Changing a nanobody one residue at a time against a nitrite reductase subunit

The target was the Formate-dependent nitrite reductase complex nrfFG subunit from Pasteurellaceae, possibly a single domain of it: MRSSKNKLRTDPNNAETWLQLGEAYVQNNEFDSALVAYSNAEKLSGSKPNILGLAATALYYQAGQQMTPKVEQLLNEALAKDKNEVSSLSLLATIALENRQYQQAGMYLQQLLDSGNAAVDRRSVIQRMKMLDFLQRGKKGQNP
The binder was a nanobody, a single antibody domain of 112 residues, and it began as: EVQLVESGGGLVQAGGSLRLSCVASGITFGFKDLAWYRQPPGNERDWVATIFNRATIYADSVKGRFTVSRDNAKNTLYLQMNSLEPEDTATYYCWDLNREIWGQGTLVTVSS

Computed backbone of the complex, before any changes:
Amino acid sequence: MRSSKNKLRTDPNNAETWLQLGEAYVQNNEFDSALVAYSNAEKLSGSKPNILGLAATALYYQAGQQMTPKVEQLLNEALAKDKNEVSSLSLLATIALENRQYQQAGMYLQQLLDSGNAAVDRRSVIQRMKMLDFLQRGKKGQNP
Amino acid sequence: EVQLVESGGGLVQAGGSLRLSCVASGITFGFKDLAWYRQPPGNERDWVATIFNRATIYADSVKGRFTVSRDNAKNTLYLQMNSLEPEDTATYYCWDLNREIWGQGTLVTVSS
Repeated sequence: MRSSKNKLRTDPNNAETWLQLGEAYVQNNEFDSALVAYSNAEKLSGSKPNILGLAATALYYQAGQQMTPKVEQLLNEALAKDKNEVSSLSLLATIALENRQYQQAGMYLQQLLDSGNAAVDRRSVIQRMKMLDFLQRGKKGQNP
Repeated sequence: EVQLVESGGGLVQAGGSLRLSCVASGITFGFKDLAWYRQPPGNERDWVATIFNRATIYADSVKGRFTVSRDNAKNTLYLQMNSLEPEDTATYYCWDLNREIWGQGTLVTVSS
């Protein structure tokens, strides 16, 4: 967080650094500040799908983990522009997990893998899918 | 070098409570997905609970009695175990799903 703030003090016209700062704010549960950082990135680079997905994520947590109409609008817009947008699919998978919709969570995770996007942590997604497969089978005593 | 160290196990009477801790070293905020498993004496490891970032899921046998939480500032995963039963007797392990690293385990014995 301090590194991104320092870089923006000397070069406030760096959209990627604003996105990094916003993600650090989300990790610290500072969702209002995250949304400001994402707004600044959007002003610099336009309403790109990744910015829309990150903003949807911050708004979701700001609302107390609620799929509000605005969150849904941002997710739909991001996915209309890029069907494999990583933040949006990751959020949808997480929401499905929170609601115990394991098949639906698995569909979003599979889509992340099939995208071939370098930003996807494939090992973590694969481990999540193994756990979901285990849960859907209901087998006791077996490890994923 | 990444290590996971569980603690907080011990002997407790049925109906009692314990809180287990898992402390990571060699990584910070590198935990995305973490899990608790347990191995009853003479049996295979059973899944107990998983935390996917901020979402938690539980095995049916512990749902409502056990709670997983995470303190990223302390680099620590917790398992709060309430209403313990003799069937909960096991060595409890923390597991990093992403790195596939096990801790050493902490023994919980629940007496009737």

Every structure and every verdict on binding here was computed; nothing was measured in a laboratory. Residues were numbered sequentially along each chain, not by an antibody scheme.

The site on the target was built mostly from helices, with a few loop residues at its edges. It mixed a greasy area (L97, M131, F134, L135) with charged residues (D121, R123 and R128, with E98 and R100 further along) and polar ones such as N29, S124 and Q127. In the starting model, the binder's first loop (CDR1) faced D121 and R128, its second (CDR2) lay across the helices from V26 to L135, and its third (CDR3) met R123, S124 and Q127. Each variant below was compared with the current lead, which at first was the starting design.

The first variant carried D33Y, in CDR1. It was predicted to bind far more weakly than the current lead. In the lead, the binder's D33 formed a salt bridge with the target's R128 and lay against it. The model could not place the Y33 variant reliably. Tyrosine has no negative charge to offer an arginine, which may be why.

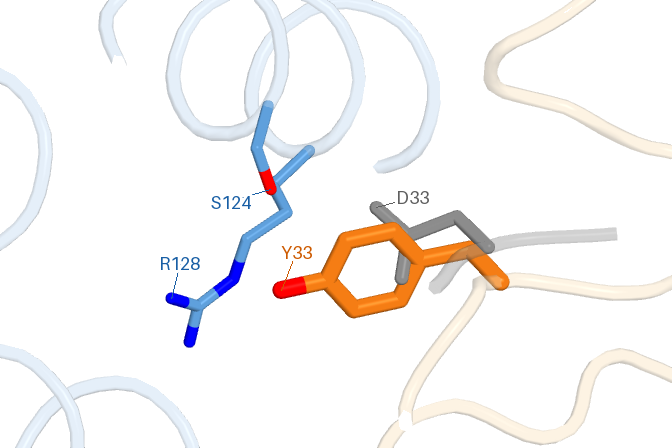
D33Y in close-up, with the old side chain in gray, the new one in orange, and the target's S124 and R128 in blue. Only one of the repeated predictions is pictured each time, with dashes for its possible hydrogen bonds; the text goes by what most predictions agree on, which may be fewer bonds.

Next came N98D, in CDR3. The predicted effect was close to neutral, so the starting design stayed the current lead. N98 had made a backbone hydrogen bond to the target's R123 and a hydrogen bond to S124. D98 kept the first and merely touched S124, while its negative charge came near that of D121. The surviving backbone bond may have helped to hold binding level.

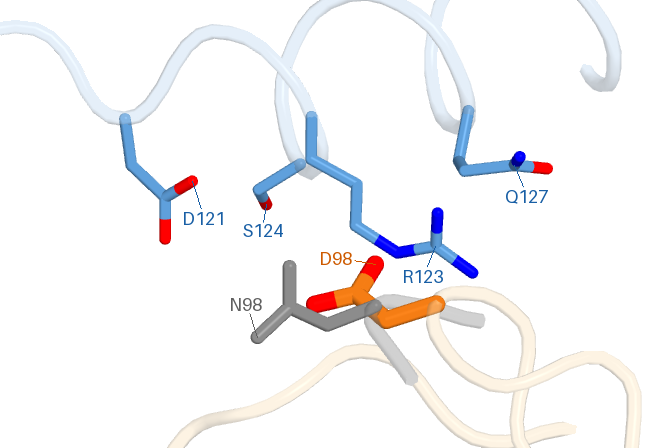
N98D beside the target's D121, R123, S124 and Q127.

F52H changed the middle of CDR2. By the model, this variant was far less likely to bind. F52 had rested on the target's L97, R128 and M131, and no dependable pose was found with H52. Histidine is also aromatic, but it is smaller and more polar, which probably suited this largely greasy spot less well.

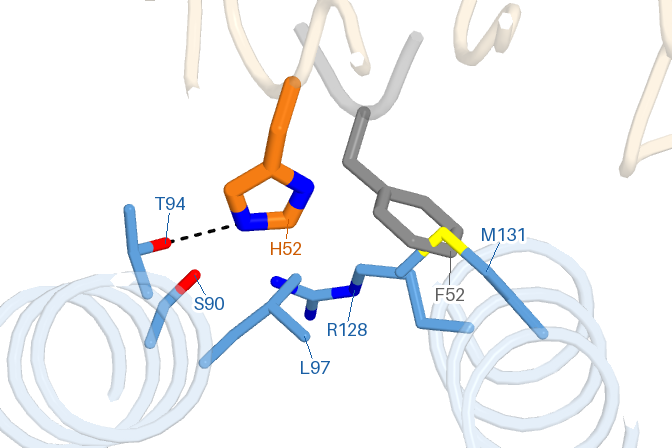
F52H near the target's S90, T94, L97, R128 and M131.

The change E100L, in CDR3, was predicted to impair binding severely. The binder's E100 had made a hydrogen bond to the target's Q127 and packed against it. With L100 the model settled on no clear pose. A leucine side chain cannot form hydrogen bonds, so the loss of that partner for Q127 is a likely reason.

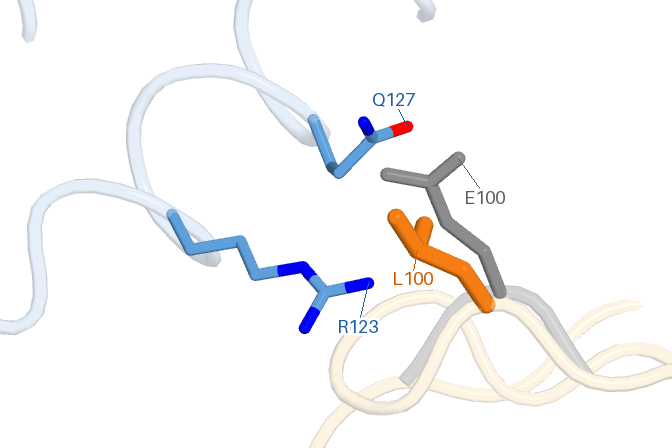
E100L, laid onto the earlier design's pose, with the target's R123 and Q127.

F52E returned to the middle of CDR2. It made a much poorer predicted binder than the current lead. The phenylalanine's contacts with L97, R128 and M131 were again replaced by no pose worth trusting. A negative charge might have been expected to attract R128, but it probably sat poorly beside leucine and methionine.

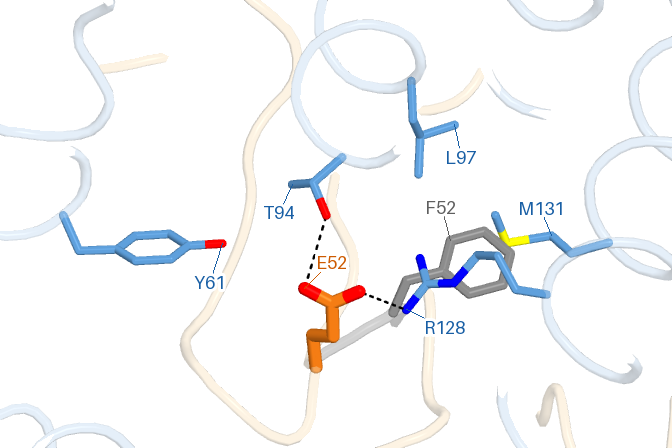
F52E with the target's Y61, T94, L97, R128 and M131.

I57R was made near the end of CDR2. It was predicted to bind more weakly, a plain loss rather than a drastic one. I57 had packed on the target's L135. R57 still touched L135 and gained a hydrogen bond to Y102, but it also lay against R100, another positive charge. The whole pose shifted, and the binder's R54 lost its hydrogen bonds to V26 and N29. Repulsion between the two arginines probably contributed.

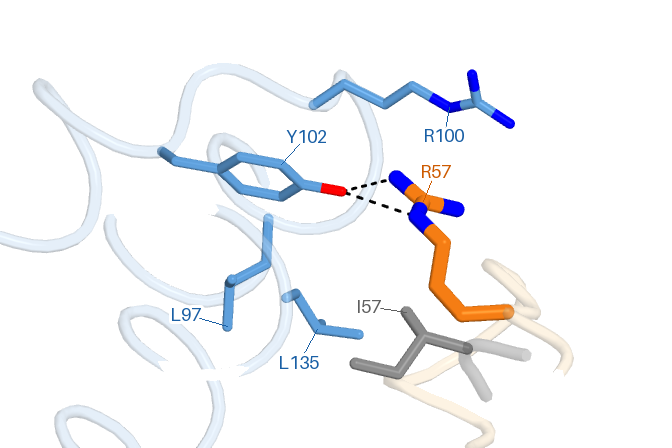
I57R beside the target's L97, R100, Y102 and L135.

F52D put a shorter acid at position 52. The predicted effect was strongly negative. The aromatic packing on L97, R128 and M131 had no confident replacement in the model. Aspartate is small as well as charged, so it could probably not stand in for a broad, greasy ring.

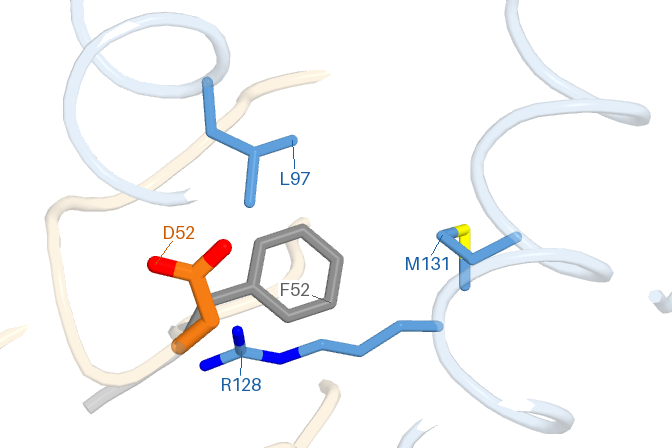
F52D, laid onto the earlier design's pose, with the target's L97, R128 and M131.

F52L kept position 52 greasy but removed its ring. Even so, the variant was a far poorer predicted binder. No firm placement emerged for L52 against L97, R128 and M131. Since leucine is nonpolar, greasiness alone was apparently not enough, and the size or aromatic character of phenylalanine seemed to matter too.

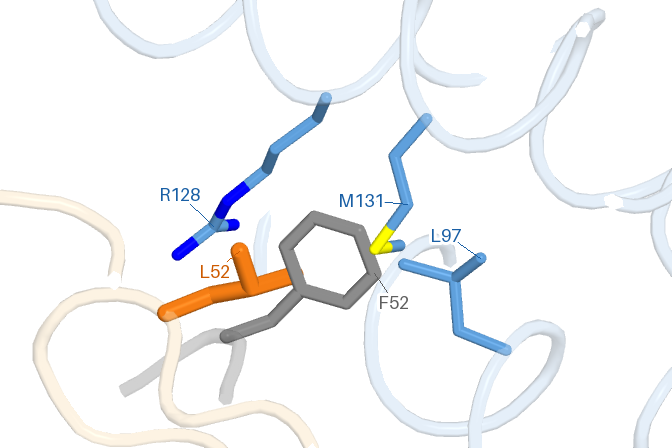
F52L with the target's L97, R128 and M131.

D33N changed the CDR1 aspartate to its uncharged near-twin. Binding was predicted to be much weaker. The starting design's salt bridge with R128 could not form with asparagine, and the model offered no reliable pose. Because the two side chains are almost the same size, the missing charge is the likeliest reason.

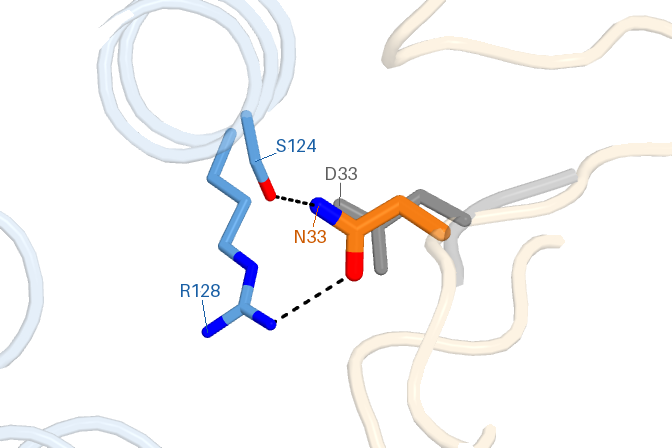
D33N with the target's S124 and R128.

D33W placed a large aromatic residue at the same spot. The model rated it far less likely to bind than the current lead. As with tyrosine and asparagine, the negative charge facing R128 was gone and the pose could not be trusted. Tryptophan's bulk may have added to the trouble.

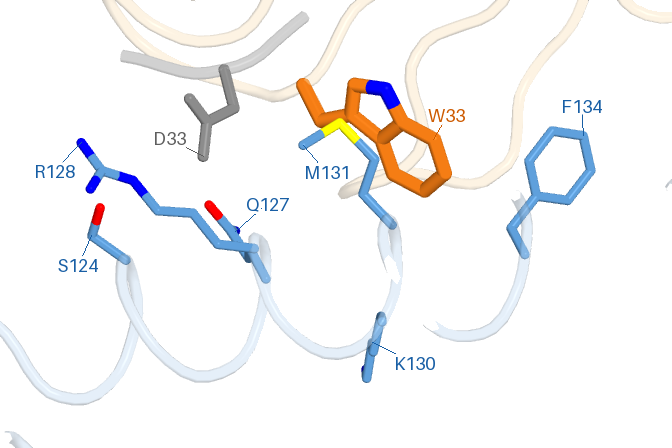
D33W near the target's S124, Q127, R128, K130, M131 and F134.

R54I replaced a charged CDR2 residue with a greasy one. It was predicted to improve binding by a large margin, and the variant became the current lead. R54 had made hydrogen bonds to the backbone of the target's V26 and to N29, and had packed on Y61. I54 gave up both bonds and packed on V26 and Y61. The binder also resettled: D33 exchanged its salt bridge with R128 for a hydrogen bond to S124, close to D121, and T50 reached M131. A nonpolar side chain probably suited V26 and Y61 better, though the shift makes its share of the gain hard to judge.

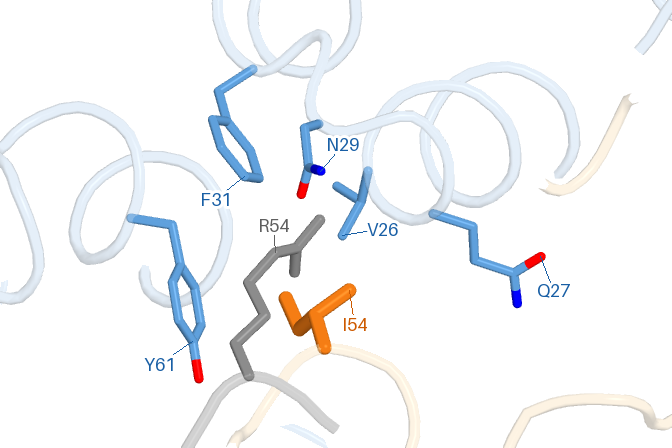
R54I with the target's V26, Q27, N29, F31 and Y61.

N98S was made on the lead carrying I54. It was predicted to bind far more weakly. In this lead N98 had packed on R123; S98 made a backbone hydrogen bond to R123 and touched S124. Elsewhere D33 regained its salt bridge with R128 and E100 its hydrogen bond to Q127, while the binder's L97 lost a backbone hydrogen bond to Q127. These contacts do not readily explain so large a drop.

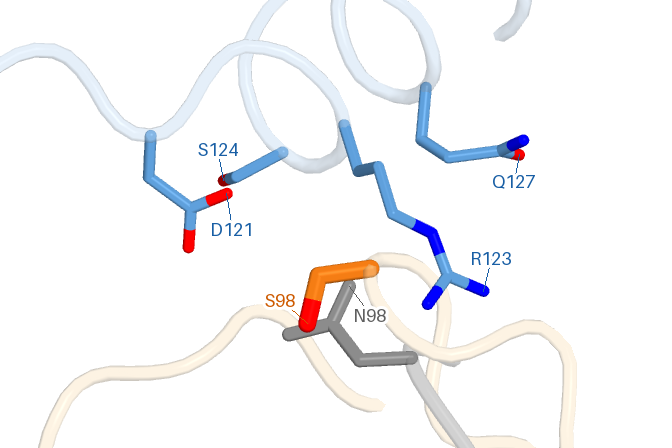
N98S beside the target's D121, R123, S124 and Q127.

D33N was then tried again, now alongside I54. The predicted effect was again strongly negative. In this lead D33 no longer paired with R128 but made a hydrogen bond to S124 and sat uncomfortably near D121. The N33 variant had no dependable pose. Losing a charge beside D121 might have been expected to help, so the contacts leave this result unexplained.

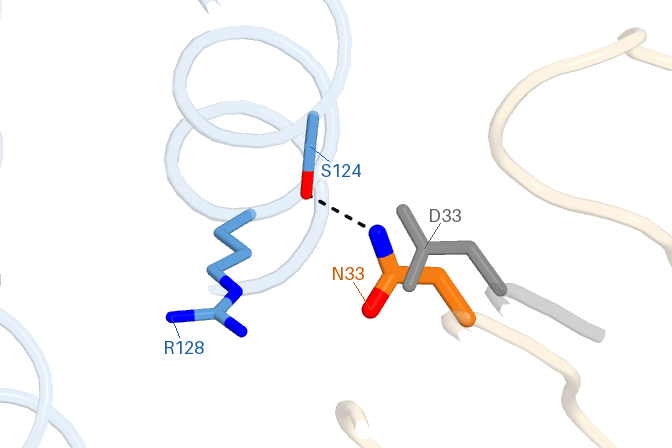
D33N, made on the lead with I54, with the target's S124 and R128.

L97N changed a greasy residue of the binder's CDR3. It was a far poorer predicted binder than the current lead. L97 had packed on the target's Q127 and made a backbone hydrogen bond to it. N97 used its side chain to reach the backbone of Q127 and lay against M131. The pose moved, and the binder's W47 lost its own contact with M131. A polar side chain against methionine was probably a poor match.

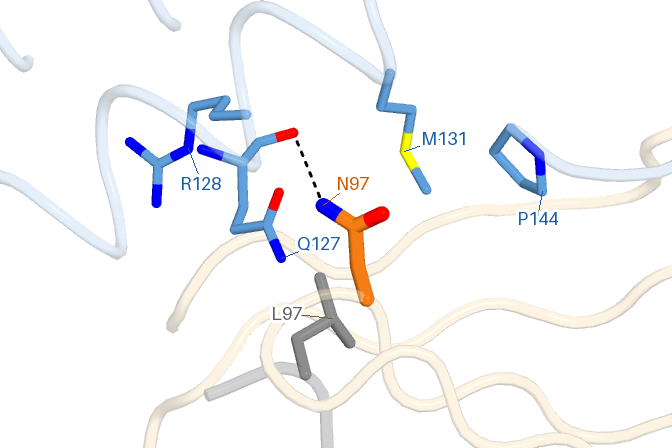
L97N with the target's Q127, R128, M131 and P144.

A55Y enlarged a small CDR2 residue. The variant was predicted to bind more tightly, a plain gain, and it became the current lead with both I54 and Y55. A55 had touched only the target's T94, whereas Y55 packed on S90, L91 and T94. The pose shifted too: T56 gained hydrogen bonds to Y61 and Q65, W47 reached K139, and I54 left Y61. The broader surface of tyrosine is a likely source of some of the gain.

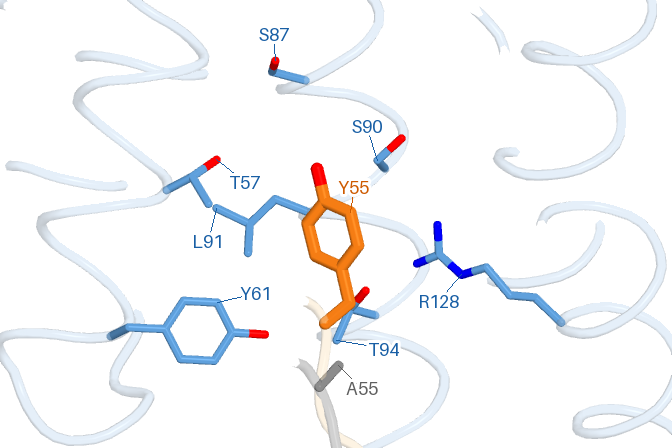
A55Y with the target's T57, Y61, S87, S90, L91, T94 and R128.

Y55R tested a long, charged side chain in place of that tyrosine. Binding was predicted to suffer badly. The packing on S90, L91 and T94 was not replaced by any pose the model trusted. Arginine is long enough to reach, but its charge and lack of a ring probably suited L91 poorly.

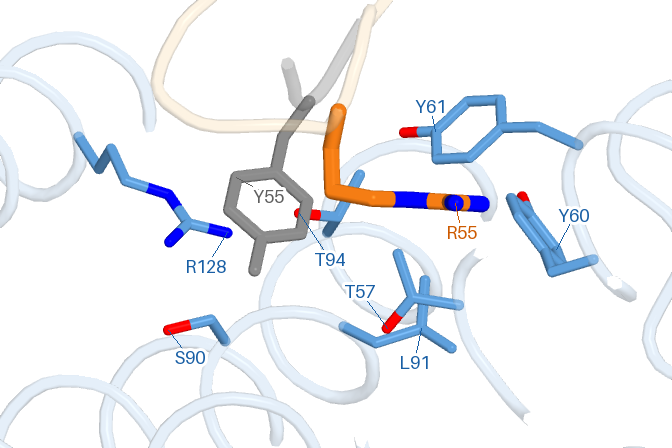
Y55R, laid onto the earlier design's pose, with the target's T57, Y60, Y61, S90, L91, T94 and R128.

F52D was repeated on the lead with I54 and Y55. By the model it was much less likely to bind, as it had been in the starting design. F52 now packed on Q127, R128 and M131, and D52 again had no confident placement. A small, charged residue was probably still no substitute for the ring.

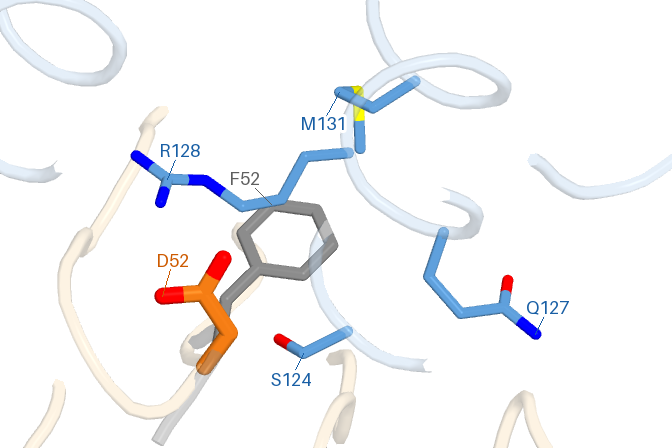
F52D, laid onto the earlier design's pose, with the target's S124, Q127, R128 and M131.

The best design was therefore the nanobody with R54I and A55Y, predicted to bind far better than the starting one and modelled with a confident interface: EVQLVESGGGLVQAGGSLRLSCVASGITFGFKDLAWYRQPPGNERDWVATIFNIYTIYADSVKGRFTVSRDNAKNTLYLQMNSLEPEDTATYYCWDLNREIWGQGTLVTVSS

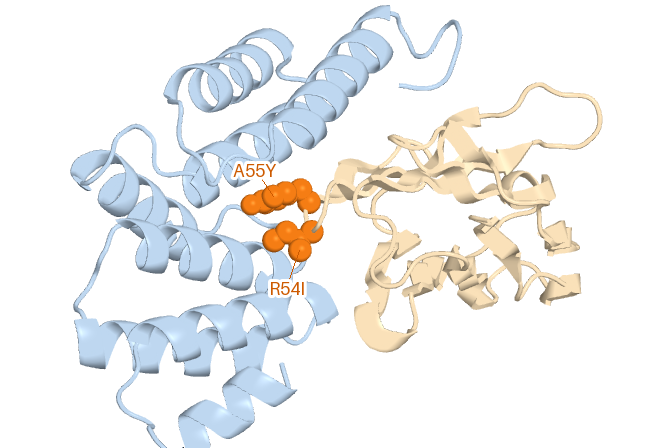
The whole final complex, with the target in pale blue, the binder in pale orange, and the changed side chains as orange spheres.

Taken together, the predictions favored a CDR2 that met the helices with greasy and aromatic side chains. Position 52 wanted phenylalanine: histidine, leucine, glutamate and aspartate all failed there. Position 55 favored tyrosine over alanine, and arginine was to be avoided. Position 54 favored isoleucine over arginine, and position 57 isoleucine over an arginine that sat near the target's R100.

In CDR3, leucine was preferred to asparagine at 97 and glutamate to leucine at 100, the latter tested only in the starting design. At 98, aspartate was tolerated in the starting design but serine was not in the later one, so keeping asparagine was the safer choice. Position 33 favored aspartate over every replacement tried. Its charge made sense opposite R128 at first, but the final model listed no contact for it, so the reason there stayed open.

Around these positions, the final model also showed the binder's K32 paired with the target's D121, D60 with R100 and K63 with E98, while W47 covered M131, F134 and L135. None of these four was varied, so their importance is only suggested. For this target, the predictions favored broad, nonpolar side chains over the greasy helix surfaces, charges placed opposite their partners, and no charge or small polar group where an aromatic ring had been packing.